# Substitutions in a nanobody against yeast YDL144C

The target is the uncharacterized Saccharomyces cerevisiae protein YDL144C: MSRILVIGAGGVGVITALSLWLKKESDVSLVVRSDYDRVLKHGYTIESCDYGRLEGWRPHHIYSSVEDAASAADNQGYNYIVVTTKNIIDGPVNSRVSNIIRPVLEKNKELHGPQLTTHILLVQNGIDIEKEIWAEFPREQYRYTVLSGIQLIGSTKIGSGHISQVGQDHLSCGAFDPQDAAAIQAANDFVRMYSNEGQNFVEFDPRVRYSRWKKLLYNAAINTSTALVGLDVPRCLEFGVNKKSTEIEVFHPAMREIIAIAASEGIIIEEEFITMFTEITRKKVFKPSMCVDCEKGQLMELEVILGNPIRIAKRNGVATPTLSILYNLLVLVQAKLKERKGLLKFDEKTATLVDE

The starting nanobody, numbered sequentially along its chain, is: QLQLVESGGGLVQAGGSLRLSCTASGSTYAMGWFRQGPGKEREFVAVISGSGGKTYYADSVKGRFTISRDNAKNTLYLQMNSLKSEDTAVYYCAAPDYSSGWYSFDYWGKGTRVTVSS

Backbone model:
């Protein structure tokens, strides 16, 4: 029975833990930070379009921190680490994925040396998100694989210990390195452990980088634009000049730039997806995740969605006029959010930043 | 370790044509062409899928350049037509290195020089 640690107890993380728990093939642990005491005493209330209503639900184990999960007396080493947190690489150092997972990797190595391969599943948006893991954990010192999870789900924490899932759970899971046989096997095993007999949709993804670059058309053009202006997708489209300028002058050019960058990395994305991604939420009055994060006063996944593609474009000689404008304006929005959180200070007497 | 060797560069008049070749020492996935003009940064030109069924071109060359491949010979081609002075550059063949866990173009040839005279 696989031992699985899920890190992040937002809407995505809790439903991920629930799906694995329902399959009854895994020992499921969840890191529950601010809600730990509430969940310990009362469990979760879950209202799920896929799994029904549950009251008082807990996975097999809950912990208040990753450090506690790693140091637990009964910890026999985790086979999988599932990271569902937002990836804010320009945020606090302790929020970096490598720092979050390090206590578990070190404990697995202490308990098993080279005999346990740790499978790190990144259920996060963006591209080049695996790069930090490769850089921080040399393969001669650590036994691990890095897996990609692209999850399309409408799941939200609506209160302490209360999760509402209104969008069906779709997960695509694959290996970042398509030549790593152990990673491929681990991804297929996770698909089997996550699948719940038609209650959800889960599949193996043989082309992880293609899938992530394709999803980036939506994230880099639409998530970013809606976050910048604080509007849902239908309003962005309807409020444009002649009801057309948003898609013609913003969405489509941004998506074409992403296609060009992906091509410069050897990944060819069909132009028909520009239309598909423009249309899939045209009639859905909701705000994409980056817009929601911004309105909640939370930092955005700006670097993995826009910063990383733009850096690749510069390296490869690809022009990004639309993405660069979006990025630079959102850098200002991110700075405003950081200032409100006390992570950035501006000295109004000198009109300069205070170094921290 | 994959080796890439370009050939076919030379001097050509504006409006003329050249065909570049790149021979790989082994099987490859997607392959691409890049170029670096005098005093300029390296820039993307074109890419072709491993099977040869899909292609993509930078706007500056679209309609004038054609990328193709012969997988039996491990050879990549770039047919350059209607050449302009701004096409003057060293042209590089590139292929990805999946062994590093990164899917970017990590293998590069040494380049072949194309000079377009007015």
């Amino acid at each position: 029975m696989s031992r699985i640690l899920v890190i992040g107890a937002g809407g995505v993380g809790v439903i991920t833990a629930l799906s694995l728990w329902l399959k009854k093939e895994s020992d499921v642990s969840l890191v529950v930070r601010s809600d730990y005491d509430r969940v310990l005493k009362h469990g979760y209330t879950i209202e799920s379009c896929d799994y029904g209503r549950l009251e008082g639900w807990r996975p097999h184990h809950i912990y208040s921190s990753v450090e506690d999960a790693a140091s637990a007396a009964d910890n026999q080493g985790y086979n999988y680490i599932v990271v569902t947190t937002k990836n804010i690489i320009d945020g606090p150092v302790n929020s970096r994925v490598s720092n979050i997972i390090r206590p578990v990797l070190e404990k697995n190595k202490e308990l098993h040396g080279p005999q346990l391969t740790t499978h790190i599943l990144l259920v996060q948006n963006g591209i080049d998100i695996e790069k930090e893991i490769w850089a921080e954990f040399p393969r001669e010192q650590y036994r691990y694989t890095v897996l990609s999870g692209i999850q399309l789900i409408g799941s939200t924490k609506i209160g302490s210990g209360h999760i509402s899932q209104v969008g069906q759970d779709h997960l695509s899971c694959g290996a970042f390195d398509p030549q790593d046989a152990a990673a491929i096997q681990a991804a297929n095993d996770f698909v089997r452990m996550y699948s719940n007999e038609g209650q959800n949709f889960v599949e193996f993804d043989p082309r992880v980088r293609y899938s992530r670059w394709k999803k980036l058309l939506y994230n880099a053009a639409i998530n970013t634009s809606t976050a910048l202006v604080g509007l849902d997708v239908p309003r962005c489209l309807e409020f444009g000049v002649n009801k057309k300028s948003t898609e013609i002058e913003v969405f489509h050019p941004a998506m074409r730039e992403i296609i060009a960058i992906a091509a410069s990395e050897g990944i060819i994305i069909e132009e028909e997806f520009i239309t598909m991604f423009t249309e899939i939420t045209r009639k859905k009055v909701f705000k994409p995740s980056m817009c929601v994060d911004c309105e909640k006063g939370q930092l955005m996944e700006l670097e993995v969605i826009l910063g990383n593609p733009i850096r690749i474009a510069k390296r490869n000689g690809v022009a990004t006029p639309t993405l660069s404008i979006l990025y630079n304006l959102l850098v200002l929005v991110q700075a405003k959010l950081k200032e409100r959180k006390g992570l950035l200070k501006f000295d109004e007497k000198t009109a300069t930043l205070v170094d921290e | 370790q994959l080796q890439l060797v370009e050939s076919g560069g030379g001097l050509v008049q504006a409006g003329g044509s050249l065909r570049l070749s790149c021979t790989a020492s082994g099987s490859t996935y997607a392959m691409g062409w890049f170029r670096q003009g005098p005093g300029k940064e390296r820039e993307f030109v074109a890419v072709i899928s491993g099977s040869g069924g899909k292609t993509y071109y930078a706007d500056s060359v679209k309609g004038r350049f054609t990328i193709s491949r012969d997988n039996a010979k491990n050879t990549l081609y770039l047919q350059m037509n209607s050449l302009k002075s701004e096409d003057t550059a060293v042209y590089y063949c590139a292929a990805p290195d999946y062994s590093s866990g990164w899917y970017s173009f990590d293998y590069w040839g040494k380049g072949t020089r194309v000079t377009v005279s007015s």

All structures here, and every gain, loss or lack of change in binding, are computed rather than measured.

1. The first variant combines V47M in the framework with Y98H, W102E and S104N in the third binding loop, CDR3. Predicted binding is weaker than for the starting design, which is retained. The nanobody docks differently: its Val47 lay against target Ala263, Gly266 and Ile268, whereas Met47 meets target Met276 and Ile280. Binder residue 98 leaves target Gln179 for the backbone of Lys283 and Val285, while binder Glu102 and Asn104 settle against target Leu152. The new contacts apparently do not make up for the original site.

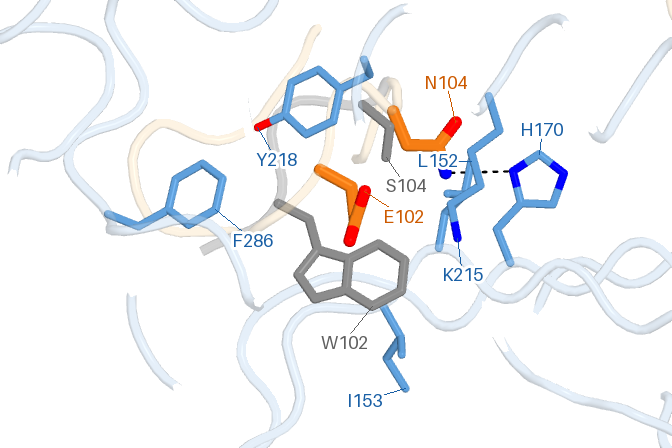
W102E and S104N, with the old binder overlaid on the new pose, showing old side chains in gray, new ones in orange and target residues, including Leu152 and His170, in blue. Only one of the repeated predictions is pictured each time, with dashes for its possible hydrogen bonds; the description keeps to bonds found in a majority of the models.

2. With P96E and D97G in CDR3, predicted binding is far weaker, and both are discarded. Neither original residue has a steady target contact, and the variant has no reliable docking position, so contacts do not explain the drop. Removing a proline and adding a glycine may loosen the loop.

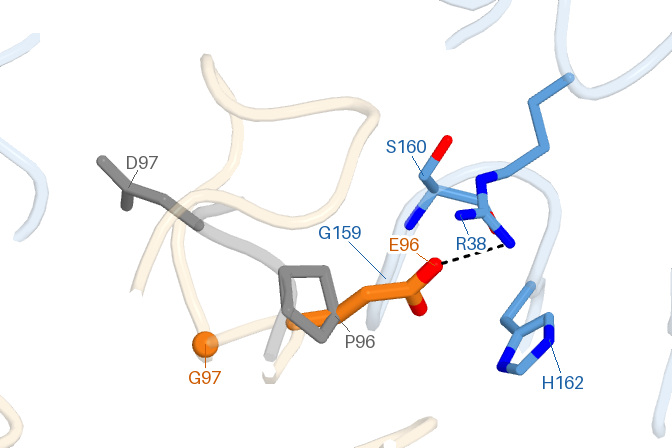
P96E and D97G, with the old binder overlaid on the new pose and target Arg38, Gly159, Ser160 and His162 drawn.

3. Three substitutions to valine, K54V, Y56V and Y98V, make predicted binding much weaker, so the starting design stays. In that design, binder Lys54 forms a salt bridge with target Glu270, binder Tyr56 covers Ile259, Ala260 and Ala263 on a target helix, and binder Tyr98 rests on target Gln179. The variant cannot be placed with confidence. Valine probably lacks the reach and charge for these roles, though the three effects cannot be separated.

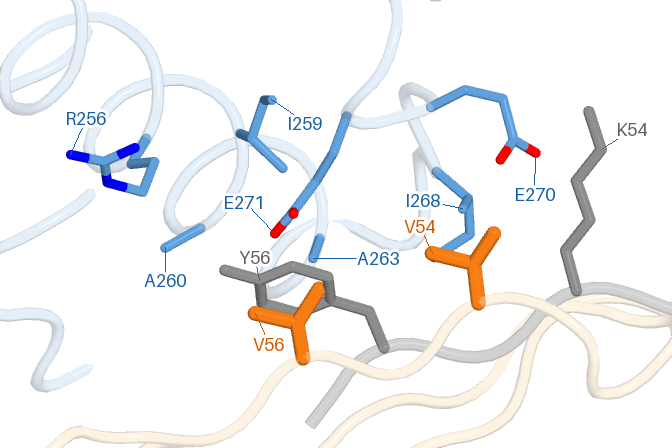
Y56V and K54V, with target residues including Ile259, Ala260, Ala263, Ile268 and Glu270.

4. Next, framework substitution A58V joins P96E and D97T. Predicted binding is far weaker, and none is kept. No dependable pose emerges, and since the replaced residues make no lasting target contacts, the cause is unclear.

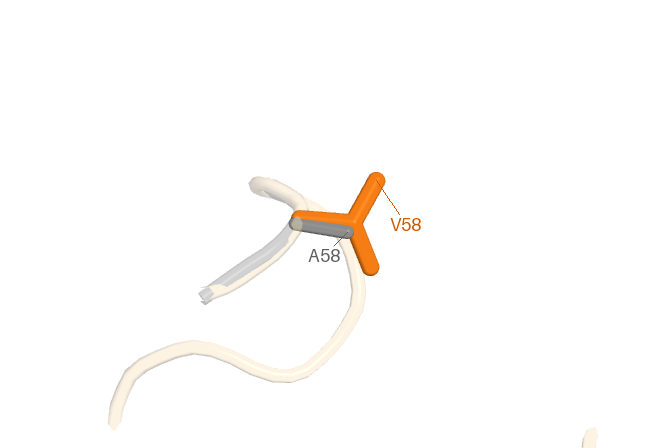
A58V, with the old binder overlaid on the new pose and no target residue near enough to draw.

5. Combining A58I, P96E, D97G and S100E gives stronger predicted binding, and this becomes the best design so far. Binder Glu96 forms a salt bridge with target Arg209, which proline could not offer, and binder Glu100 grazes target Trp134. Binder Tyr98 and Tyr103 gain hydrogen bonds to target Asp177 and Gln179, respectively, although Tyr103 stops packing against Arg209. Only A58I and S100E distinguish this from variant 2, so one or both reverse that result despite making little direct contact.

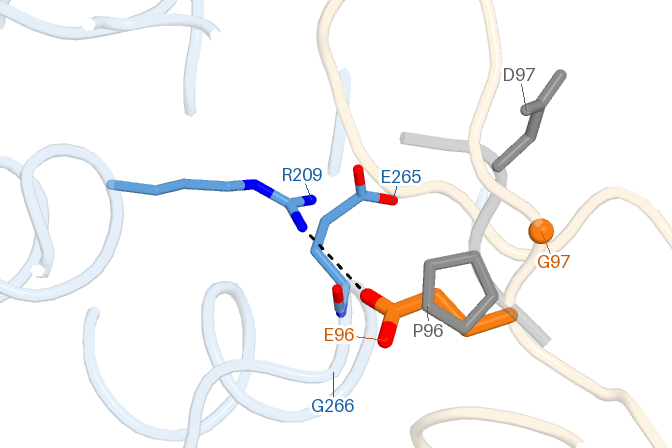
P96E and D97G, with target Arg209, Glu265 and Gly266.

6. I58F alone leaves predicted binding much weaker, so Ile58 stays. This binder residue has no steady target contact, yet with phenylalanine there the nanobody finds no convincing pose. The bulky ring may disturb the framework next to the binding surface.

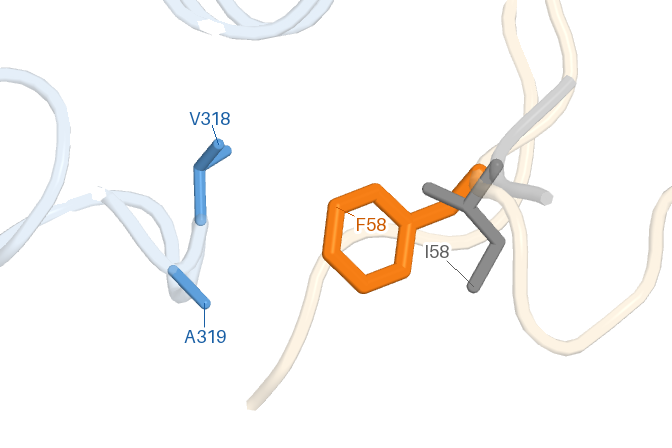
I58F, with target Val318 and Ala319.

7. With I58V and S104T, predicted binding is essentially unchanged, and the best design so far stands. Neither position engages the target steadily before or after, which fits a neutral result for two conservative substitutions.

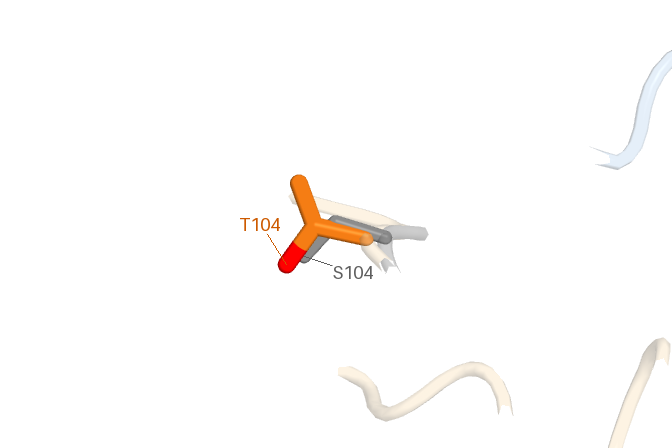
S104T, with no target residue near enough to draw.

8. T28I in CDR1, together with I58V and E96R, yields about the same predicted binding and is not carried forward. Binder residues 28 and 58 stay out of contact. Binder residue 96 trades its salt bridge with target Arg209 for a hydrogen bond to the Glu265 backbone and packing against Gly266. These gains may offset both that loss and the hydrogen bonds lost by binder Tyr29 and Tyr98.

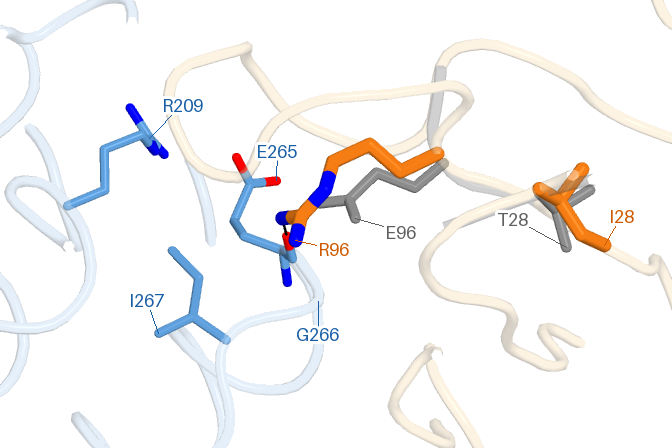
E96R and T28I, with target Arg209, Glu265, Gly266 and Ile267.

9. Pairing G50S in CDR2 with I58V makes predicted binding stronger, and both enter the best design so far. Contacts offer no explanation: neither position holds onto the target, and the salt bridge from binder Glu96 to target Arg209 is lost. Because I58V also appears in two neutral variants, Ser50 is the likelier contributor, but it is not tested alone.

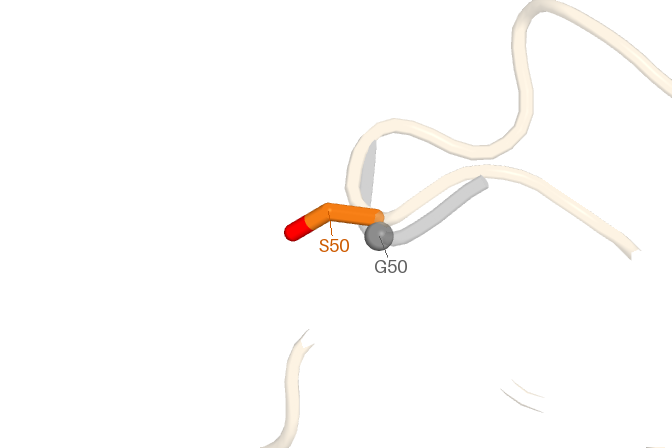
G50S, with no target residue close enough to show.

10. A30Y in CDR1 comes with the reversion S50G. Predicted binding is far weaker, and both are dropped. Binder Ala30 only brushes target Gly266, and the variant has no trustworthy pose. A tyrosine may be too large for that spot, although losing Ser50 could also contribute.

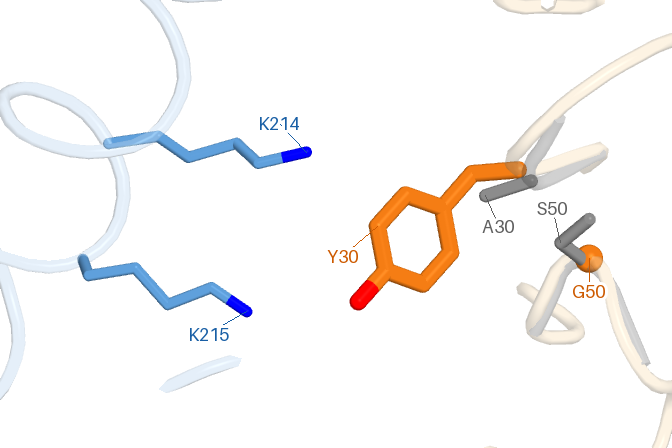
A30Y and S50G, with the old binder overlaid on the new pose and target Lys214 and Lys215 drawn.

11. When S50G is paired with E96Y, predicted binding is weaker, so variant 9 remains the best design so far. Binder Tyr96 hydrogen-bonds to target Arg209, which Glu96 only skimmed, and some packing is gained elsewhere. However, binder Tyr98 loses its hold on target Asp177, and binder Phe34 leaves target Asn316. These losses may outweigh the gains, and either substitution could be responsible.

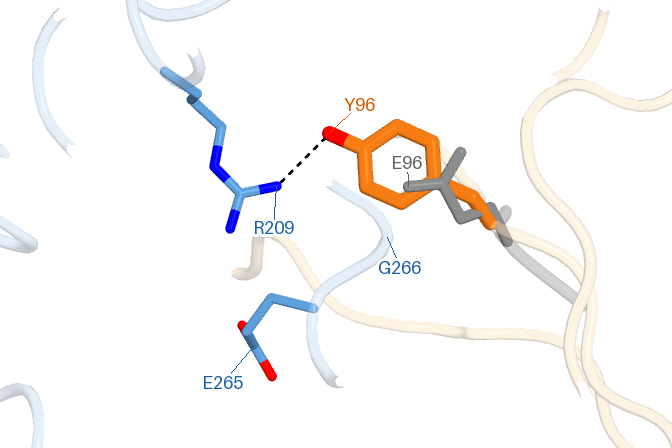
E96Y, with target Arg209, Glu265 and Gly266.

12. The set S50G, E96R, E100G and G101D gives slightly stronger predicted binding, and all four are carried forward. Binder residues 100 and 101 give up light contacts around target Trp134, and binder Arg96 sits near target Arg209, a normally unfavorable pairing of positive charges. Meanwhile, the backbone of binder Trp102 gains a hydrogen bond to that same target arginine. A rearranged CDR3 may narrowly repay the costs, but no single substitution can be credited.

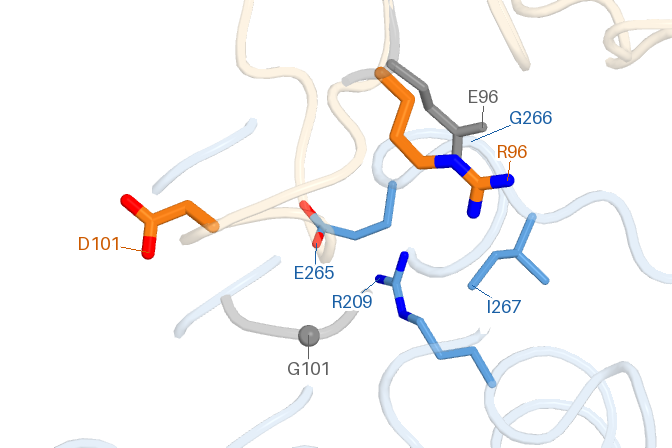
G101D and E96R, with the old binder overlaid on the new pose and target Arg209, Glu265, Gly266 and Ile267 drawn.

13. After the single substitution K54I, predicted binding is much weaker, so Lys54 is retained. Isoleucine still lies against target Ile268 but cannot form the salt bridge to target Glu270. That charge pair appears to be worth more than relief from the nearby positive charge of target Arg207. Binder Phe34 and Trp102 also lose packing, which may add to the penalty.

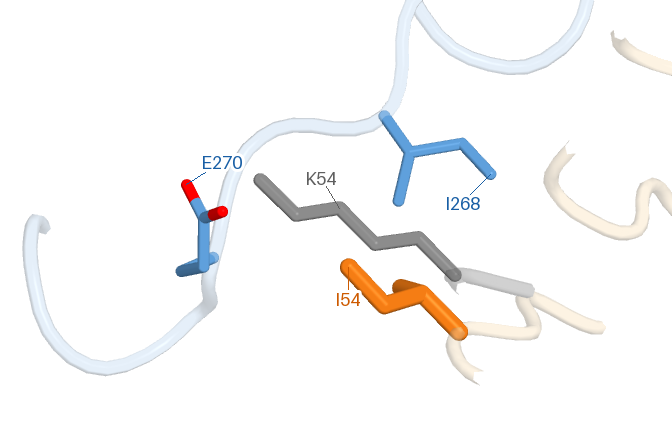
K54I, with target Ile268 and Glu270.

14. Y56F leaves predicted binding about level and is not adopted. Phenylalanine covers target Ile259, Ala260 and Ala263 just as tyrosine does, suggesting that the ring matters here and the hydroxyl adds little.

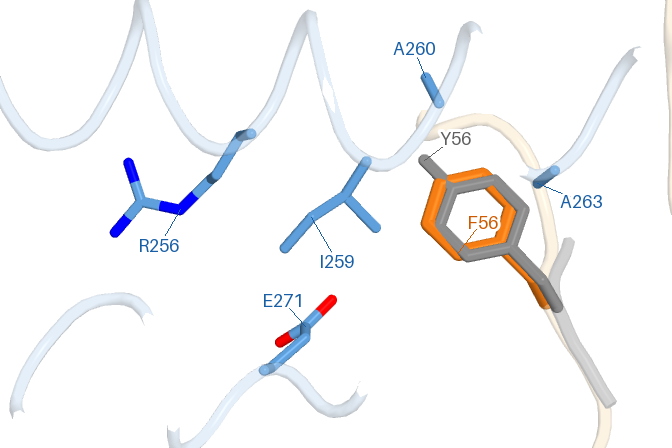
Y56F, with target Arg256, Ile259, Ala260, Ala263 and Glu271.

Variant 12 is the best design overall, differing from the start by A58V, P96R, D97G, S100G and G101D. Its predicted binding is far stronger than the starting design's, and its interface is modelled with moderate confidence.

Its sequence is: QLQLVESGGGLVQAGGSLRLSCTASGSTYAMGWFRQGPGKEREFVAVISGSGGKTYYVDSVKGRFTISRDNAKNTLYLQMNSLKSEDTAVYYCAARGYSGDWYSFDYWGKGTRVTVSS

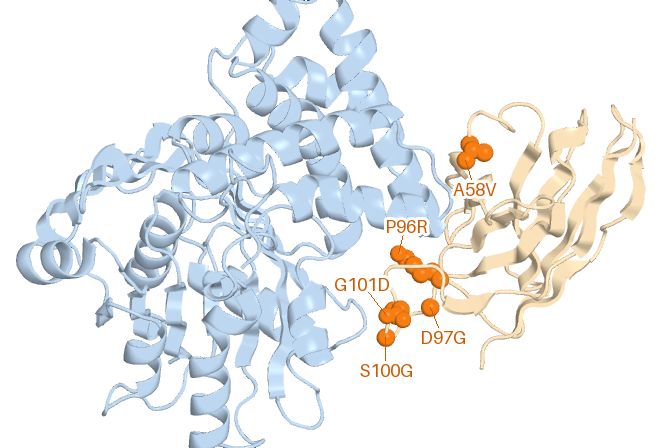
The final complex, with the target in pale blue, the binder in pale orange and side chains that differ from the start as orange spheres.

Against this target, the predictions favor hydrophobic cover for the helix around Ala263 and the adjoining Ile268, supplied by binder Phe44, Val47 and an aromatic ring at 56, either tyrosine or phenylalanine. The clearest charge preference is for a long, positive side chain at binder position 54, opposite target Glu270. In CDR3, Trp102 and Tyr103 lie against target Trp134 while their backbones hydrogen-bond to target Arg209, and binder Tyr98 meets target Gln179, though none of these three is tested alone.

Binder position 96 accepts either charge in a suitable loop, and CDR3 substitutions are best judged in combination, since the same ones can accompany either stronger or weaker predicted binding. The predictions favor valine or isoleucine over phenylalanine at binder position 58. They argue against a hydrophobic replacement for Lys54 and, less certainly, against a bulky residue at binder position 30.